Review of a two-helix minibinder against a Rickettsieae conjugative transfer protein

The starting design was a 67-residue minibinder, modelled with both of its helices lying against a conjugative transfer protein from Rickettsieae. The target sequence may represent one domain of that protein.

Target sequence: MSKDIKTNPVSVFSGKHRKCKKDVFSFLNCCSSMTGWGRDIGLSQCKSKEQELALYRKKGYCYYIGTYCSSRIPILGICLARKSTYCCFQSKLARIFQEEARKQLKIDFGTPECPKCRGLTVEELQKVDFTKINMDELFGDILTKAQNSMNKDIIAGIKDKVHRMQQT

Starting design: GLQEEIERLAEEVEDYLYAAQDYIDILDEMLENGDDDQEKKDRTNVKAANSLVDAADAQMQLRALFQ

The structures and binding effects described here were inferred by computation, and none was observed experimentally.

The binder's first helix ran from target Val12, Phe13 and Val122, past Leu93, Leu138 and Phe139, to Lys145 and Met150. Its second helix returned from target Met150 along Ile158, Lys161 and Met165 to Phe97, Leu125 and Phe130. Salt bridges joined binder Asp25 to target Lys145 and binder Asp57 to target Lys161. Each mutant was built on, and compared with, the best design up to that point, called the reference.

1. L17E+A20R+Q21F left the binder a much weaker one in prediction. Binder Leu17 had rested on target Leu138 and Phe139, Gln21 had lain against target Lys145, and Ala20 had no steady partner. The mutant could not be placed on the target with confidence. Pressing a carboxylate into a hydrophobic patch was a plausible cause, but the three edits were not separated. The starting design remained the reference.

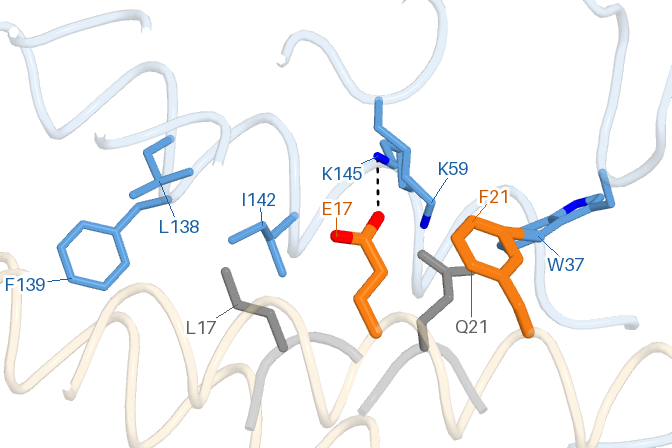
L17E and Q21F near target Leu138, Phe139 and Lys145, with old side chains in gray, new ones in orange and target residues in blue. Here and below, any dashes link polar atoms that lie close in one sampled model; the discussion ignores those that don't recur across predictions.

2. Here E7R was examined. Predicted binding was essentially unaffected, and the edit was not kept. Binder Glu7 had leaned on target Val12, whereas arginine only grazed Ser11 and Val12. Binder Gln3 lost its backbone hydrogen bond to target Ser11, while Glu14 gained a bond to target Ser91. Tolerance of a charge reversal suggested that position 7 was largely exposed.

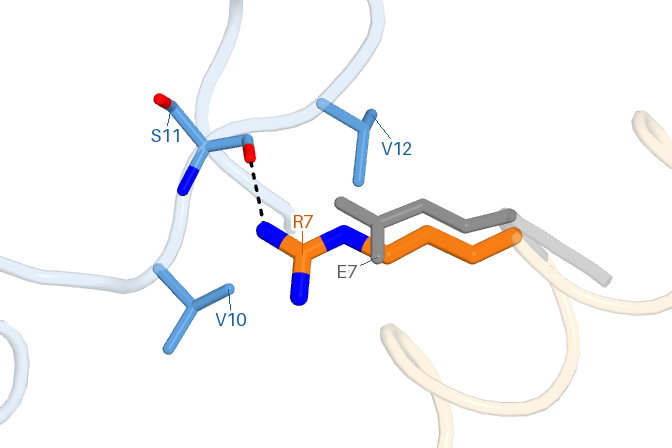
E7R beside target Val10, Ser11 and Val12.

3. Edited by Q59L, the binder was expected to bind more strongly. Binder Gln59 had sat against target Met135 and Met165. Leucine kept both and also reached target Leu93 and Phe97, although binder Gln21 slipped off target Lys145. This nonpolar pocket offers an amide few hydrogen-bonding partners, which probably explains why a hydrocarbon of similar size suited it better. The mutant became the reference.

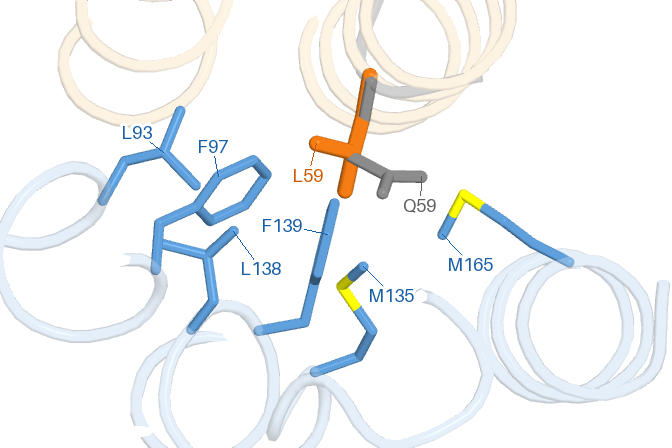
Q59L among target Leu93, Phe97, Met135 and Met165.

4. E14K+Y18F+A48V gave a weaker predicted binder and was dropped. Binder Glu14 had touched target Ser91 and hydrogen-bonded to the backbone of Leu93, but lysine merely brushed Ser91. Without its hydroxyl, binder residue 18 lost its hydrogen bond to target Tyr61. Val48 stayed on target Met150, as alanine had, while binder Ile24 came off that methionine. Either the lost polar contacts or crowding at Met150 could have been responsible.

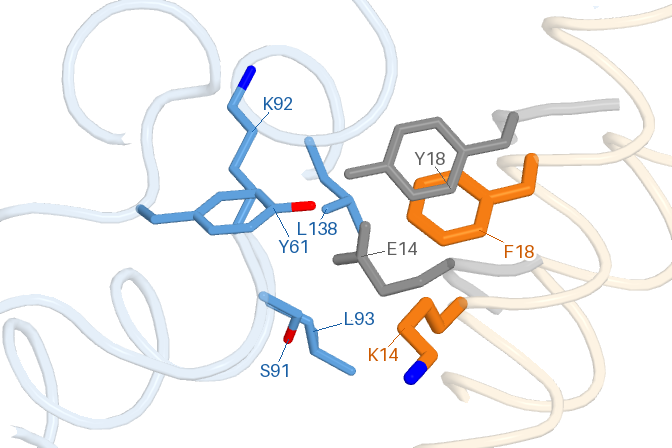
E14K and Y18F near target Tyr61, Ser91 and Leu93.

5. The next edit was M60L, which had little effect on computed binding. Leucine lay on target Met165 just as the binder's methionine had, and binder Asn45 picked up a contact with target Ile154. Either nonpolar side chain seemed adequate here, and the reference kept Met60.

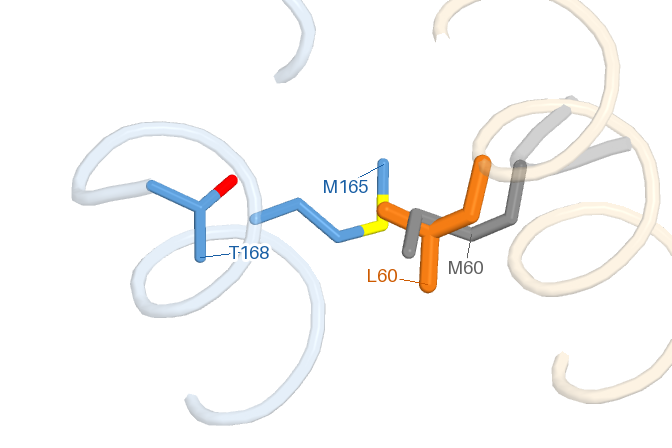
M60L beside target Met165 and Thr168.

6. With E14N+N45Q+F66I, the binder was predicted to hold the target more tightly. Binder Asn14 stayed against target Ser91 but gave up the glutamate's bond to the Leu93 backbone, so that bond was apparently dispensable. Gln45 preserved the asparagine's contact with target Met150 and its hydrogen bond to the Asn151 backbone, and the longer chain added packing on Asn151 and Ile154. Ile66 left target Phe97, kept Leu125 and Phe130, and gained Gln126, to which it also hydrogen-bonded through its own backbone. A better fit at both ends of the second helix was plausible, though no edit could be credited alone. All three entered the reference.

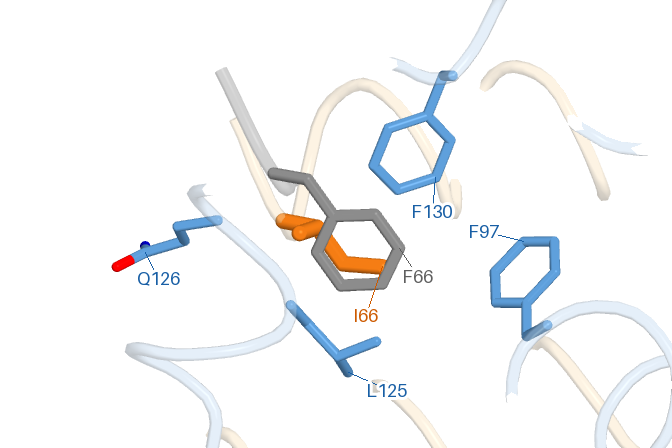
F66I among target Phe97, Leu125, Gln126 and Phe130.

7. D57E left an equally good binder in the model and was not adopted. Binder Asp57 had formed a salt bridge with target Lys161, whereas the longer glutamate settled against Met165. Binder Arg63 lost its bond to the Met165 backbone, and Leu52 gained target Phe139. The salt bridge may have contributed little, or the rearranged packing may have compensated for it.

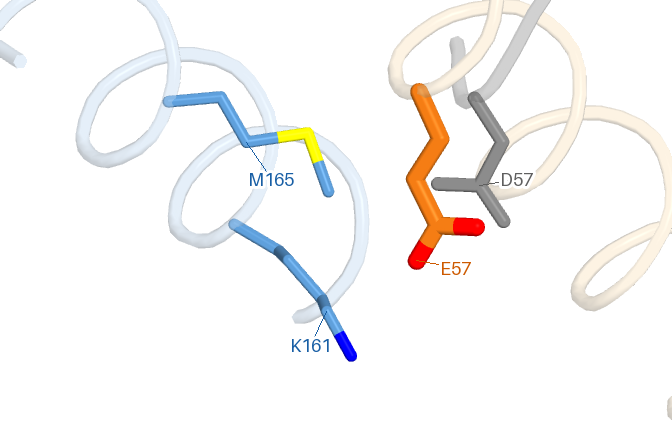
D57E beside target Lys161 and Met165.

8. Here D28N was examined, and predicted binding was enhanced. Binder Asp28 had hydrogen-bonded to target Ser149. Asparagine retained that bond and added one to the backbone of target Lys145. An amide can donate a hydrogen to a backbone carbonyl, which a charged carboxylate cannot, and this was the likely advantage. Binder Leu52 and Leu59 also gained target Phe139 and Phe97, respectively, while Ile6 lost target Phe13. The edit was carried into the reference.

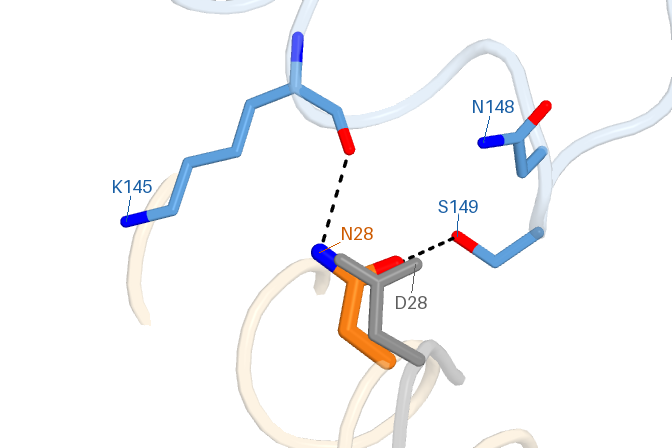
D28N near target Lys145, Asn148 and Ser149.

9. Edited by E7L, the binder was expected to bind about as strongly as before. Leucine rested on target Val12 as glutamate had, and the surrounding contacts held. A more hydrophobic side chain apparently found little extra surface to bury at this edge, so Glu7 stayed.

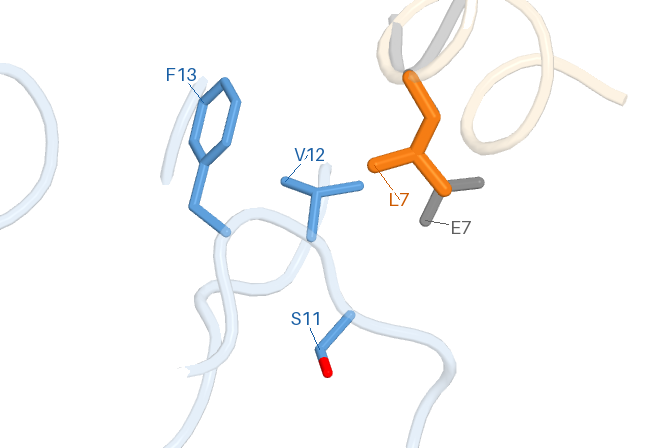
E7L next to target Ser11, Val12 and Phe13.

10. Q61E produced a binder of much the same predicted strength. Neither glutamine nor glutamate at binder position 61 made a lasting contact with the target, so the added charge presumably faced solvent. The reference was unchanged.

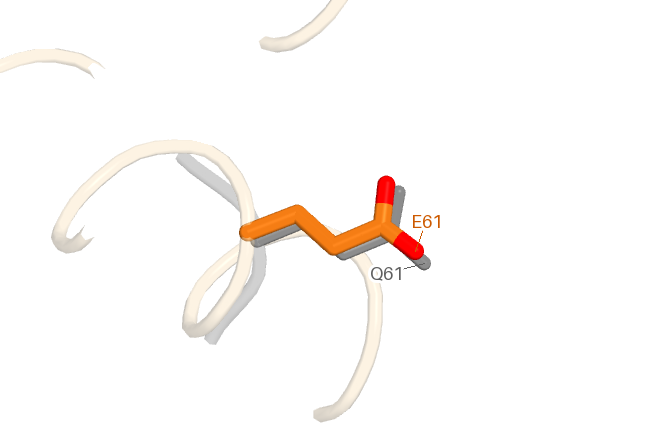
Q61E, with no target residue close enough to be drawn.

11. The edit L62M came next and made no clear difference to modelled binding. Binder Leu62 had lain against target Phe97, and the flexible methionine reached Phe13 as well. The wider contact brought no evident benefit, perhaps because leucine already covered the useful surface. Leu62 was retained.

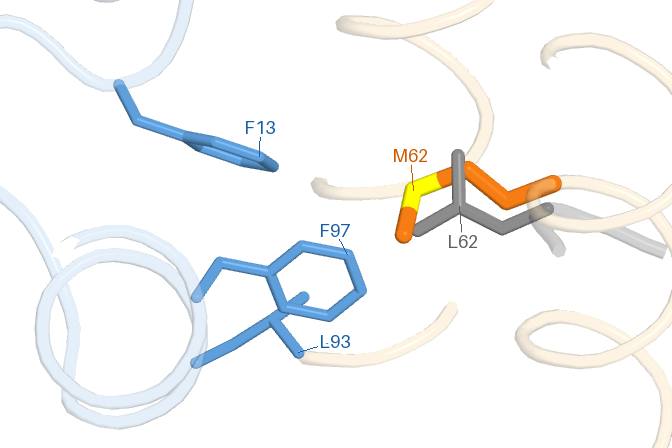
L62M near target Phe13, Leu93 and Phe97.

12. Carrying L27F, the binder was expected to bind less strongly. Binder Leu27 had rested on target Met150. Phenylalanine touched both Ser149 and Met150, but binder Leu31, a helical turn away, lost target Asn148. The rigid ring may have been too bulky for this loop and displaced its neighbour. The edit was discarded.

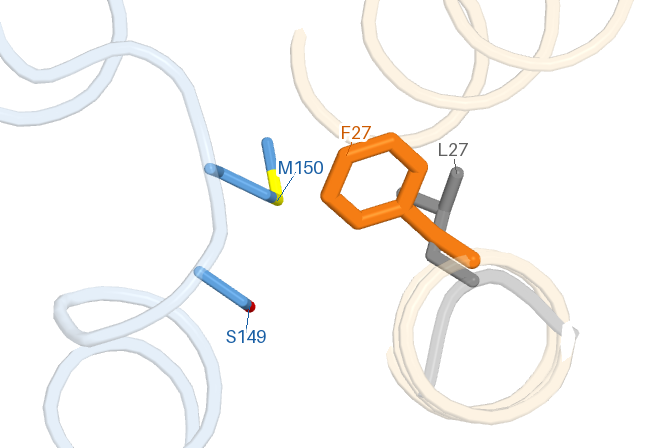
L27F against target Ser149 and Met150.

13. V13T+L31K+R63K left the binder about equally good in prediction and was not kept. Binder Thr13 sat on target Leu93, like the similarly shaped valine. Lys31 replaced the leucine's packing on target Asn148 with a hydrogen bond to its backbone. Lys63, like arginine, lay on target Phe130 and bonded to the Met165 backbone, and its bond to Thr168 now went to the backbone. Each replacement kept its main partners, which may explain the tolerance, although opposing effects could have cancelled.

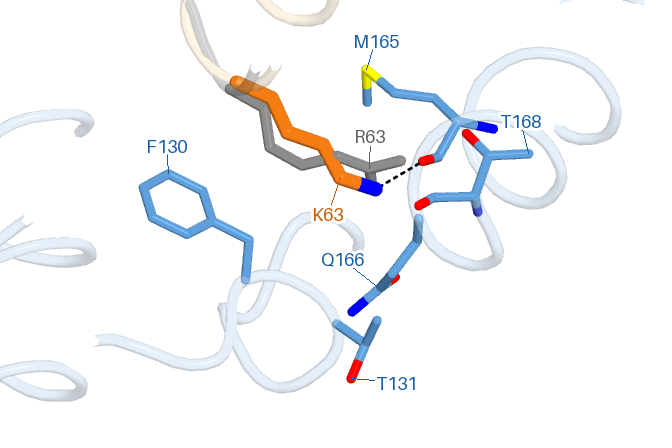
R63K near target Phe130, Met165 and Thr168.

14. Here L27F+A48L+I66V was examined. Computed binding was greatly diminished, and the reference stood. Binder Phe27 touched target Ser149 but no longer Met150, which Leu48 contacted in place of alanine. The shorter Val66 kept target Leu125 and Gln126 but lost Phe130 and the hydrogen bond to Gln126. On the binder's first helix, Ile24 left target Met150, and both Asp25 and Asn28 lost their bonds to target Lys145. The drop exceeded that of L27F alone, suggesting further crowding at Met150, poorer filling near Phe130, or both.

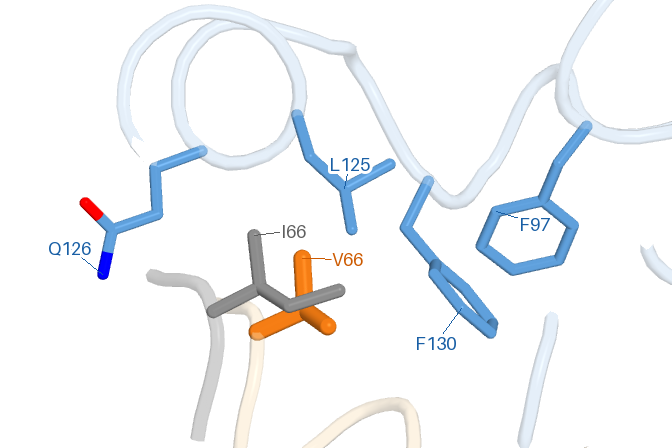
I66V among target Phe97, Leu125, Gln126 and Phe130.

15. Edited by A55T, the binder was predicted to bind more weakly. Threonine touched target Phe139 as alanine had, but binder Leu17 and Ala56 both lost that ring, and Asn14 lost a hydrogen bond to target Ser91. A branched, polar side chain probably fitted badly in a space suited to a methyl group and held its neighbours away. Ala55 was kept.

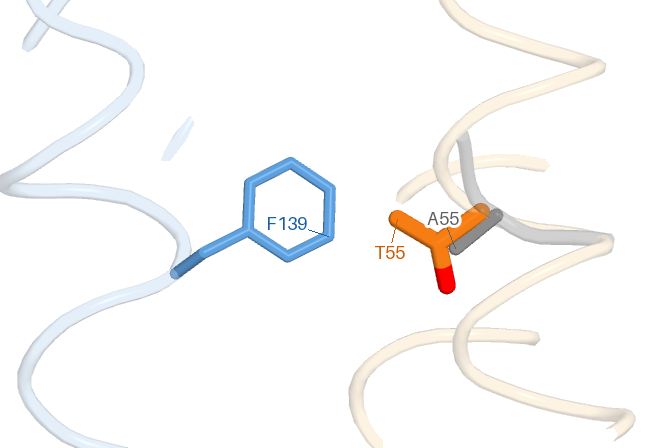
A55T against target Phe139.

16. Q45Y made for a weaker binder in the model and was set aside. Tyrosine kept the contact with target Met150 and the bond to the Asn151 backbone, but lacked the glutamine's packing on Asn151 and Ile154. Binder Leu27 lost target Met150, and the hydrogen bonds of binder Asn14 and Tyr18 rearranged. The ring seemed less able than a slender amide side chain to follow this part of the target.

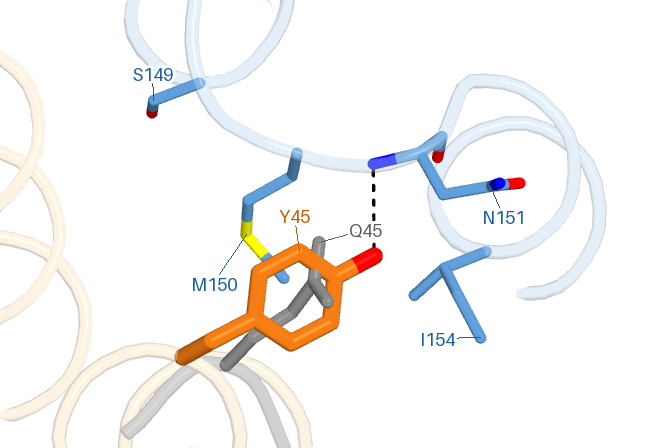
Q45Y near target Met150, Asn151 and Ile154.

17. The edit I6K followed, and it sharply reduced predicted binding. Binder Ile6 had packed between target Val12 and Val122, whereas lysine only skimmed Val122 and Gln126. Binder Leu2 also lost target Val122, Gln3 lost its bond to the target Ser11 backbone, and Leu59 moved from target Phe97 to Phe130. A charge in this hydrophobic site probably unseated the start of the first helix. The reference kept Ile6.

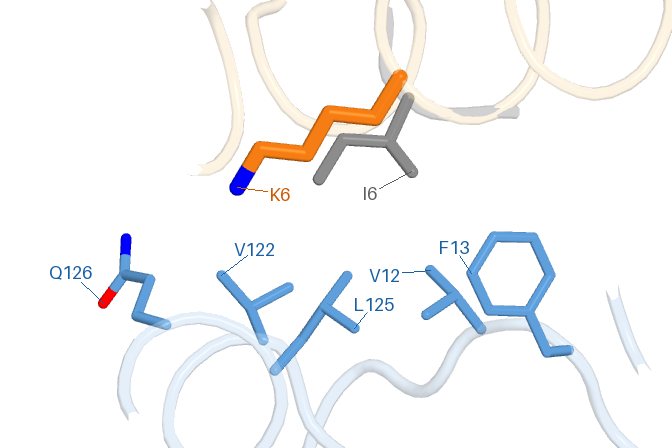
I6K near target Val12, Phe13, Val122 and Gln126.

18. With E7M, the binder was expected to bind about as well as the reference, which stayed in place. Methionine made only a glancing contact with target Val12, where glutamate had rested, and binder Ala56 gained target Met165. As with arginine and leucine, side-chain chemistry seemed to matter little at position 7.

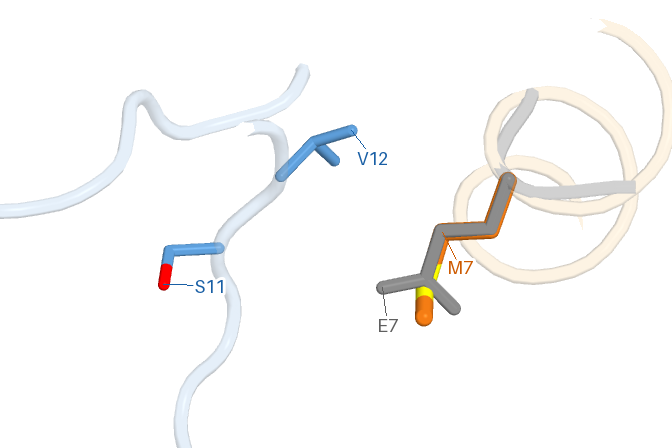
E7M beside target Ser11 and Val12.

19. L62F left a binder of similar predicted strength and was not adopted. Phenylalanine kept the leucine's contact with target Phe97 and added Phe13 and Phe130, but binder Leu59 lost Phe97. That exchange may have offset any gain, though methionine had also reached further without benefit.

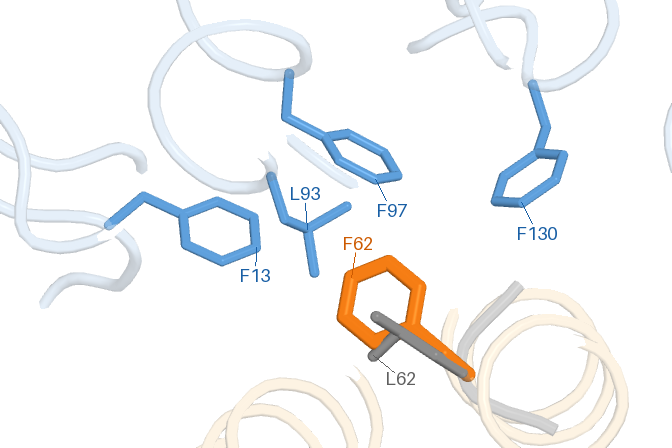
L62F among target Phe13, Phe97 and Phe130.

The best design overall was the reference established by mutant 8, carrying E14N+D28N+N45Q+Q59L+F66I. It was predicted to bind far better than the starting design, and its interface was modelled with confidence.

Final design: GLQEEIERLAEEVNDYLYAAQDYIDILNEMLENGDDDQEKKDRTQVKAANSLVDAADALMQLRALIQ

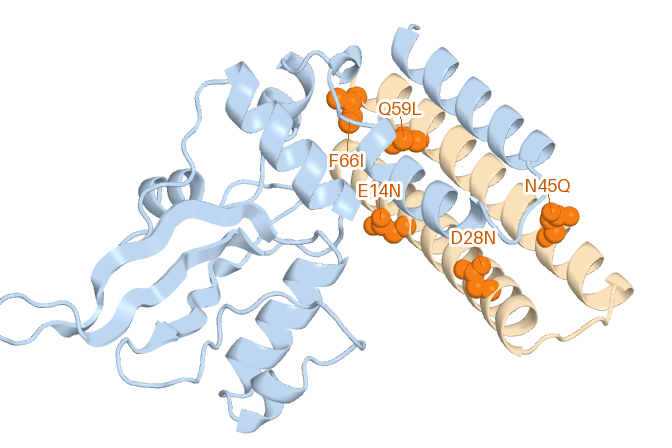
The whole final complex, with the target in pale blue, the binder in pale orange and side chains that differ from the start as orange spheres.

The predictions favored a nonpolar core with closely matched side-chain sizes. That meant binder Ile6 against target Val12 and Val122, Leu59 among target Phe97, Met135 and Met165, and a small Ala55 on target Phe139. Binder Leu17 on target Leu138, Phe139 and Ile142, and Ile66 on target Leu125, Gln126 and Phe130, also appeared to carry the interface, though both were edited only in combinations.

Around the target stretch from Lys145 to Ile154, the models preferred modest side chains and neutral amides: binder Leu27 and Ala48 on Met150, Asn28 bonding to Ser149 and the Lys145 backbone, and Gln45 reaching Asn151 and Ile154. The best design also paired binder Asn14, Tyr18 and Asp25 with target Ser91, Tyr61 and Lys145, respectively, but their separate contributions were not established.

Binder positions 7 and 61 tolerated the edits tried, as did position 57 with glutamate and positions 60 and 62 with other hydrophobic residues. The predictions argued against lysine at 6, aromatic rings at 27 and 45, and threonine at 55. Less certainly, they also disfavored a charge at 17, added bulk at 48 and a shorter side chain at 66.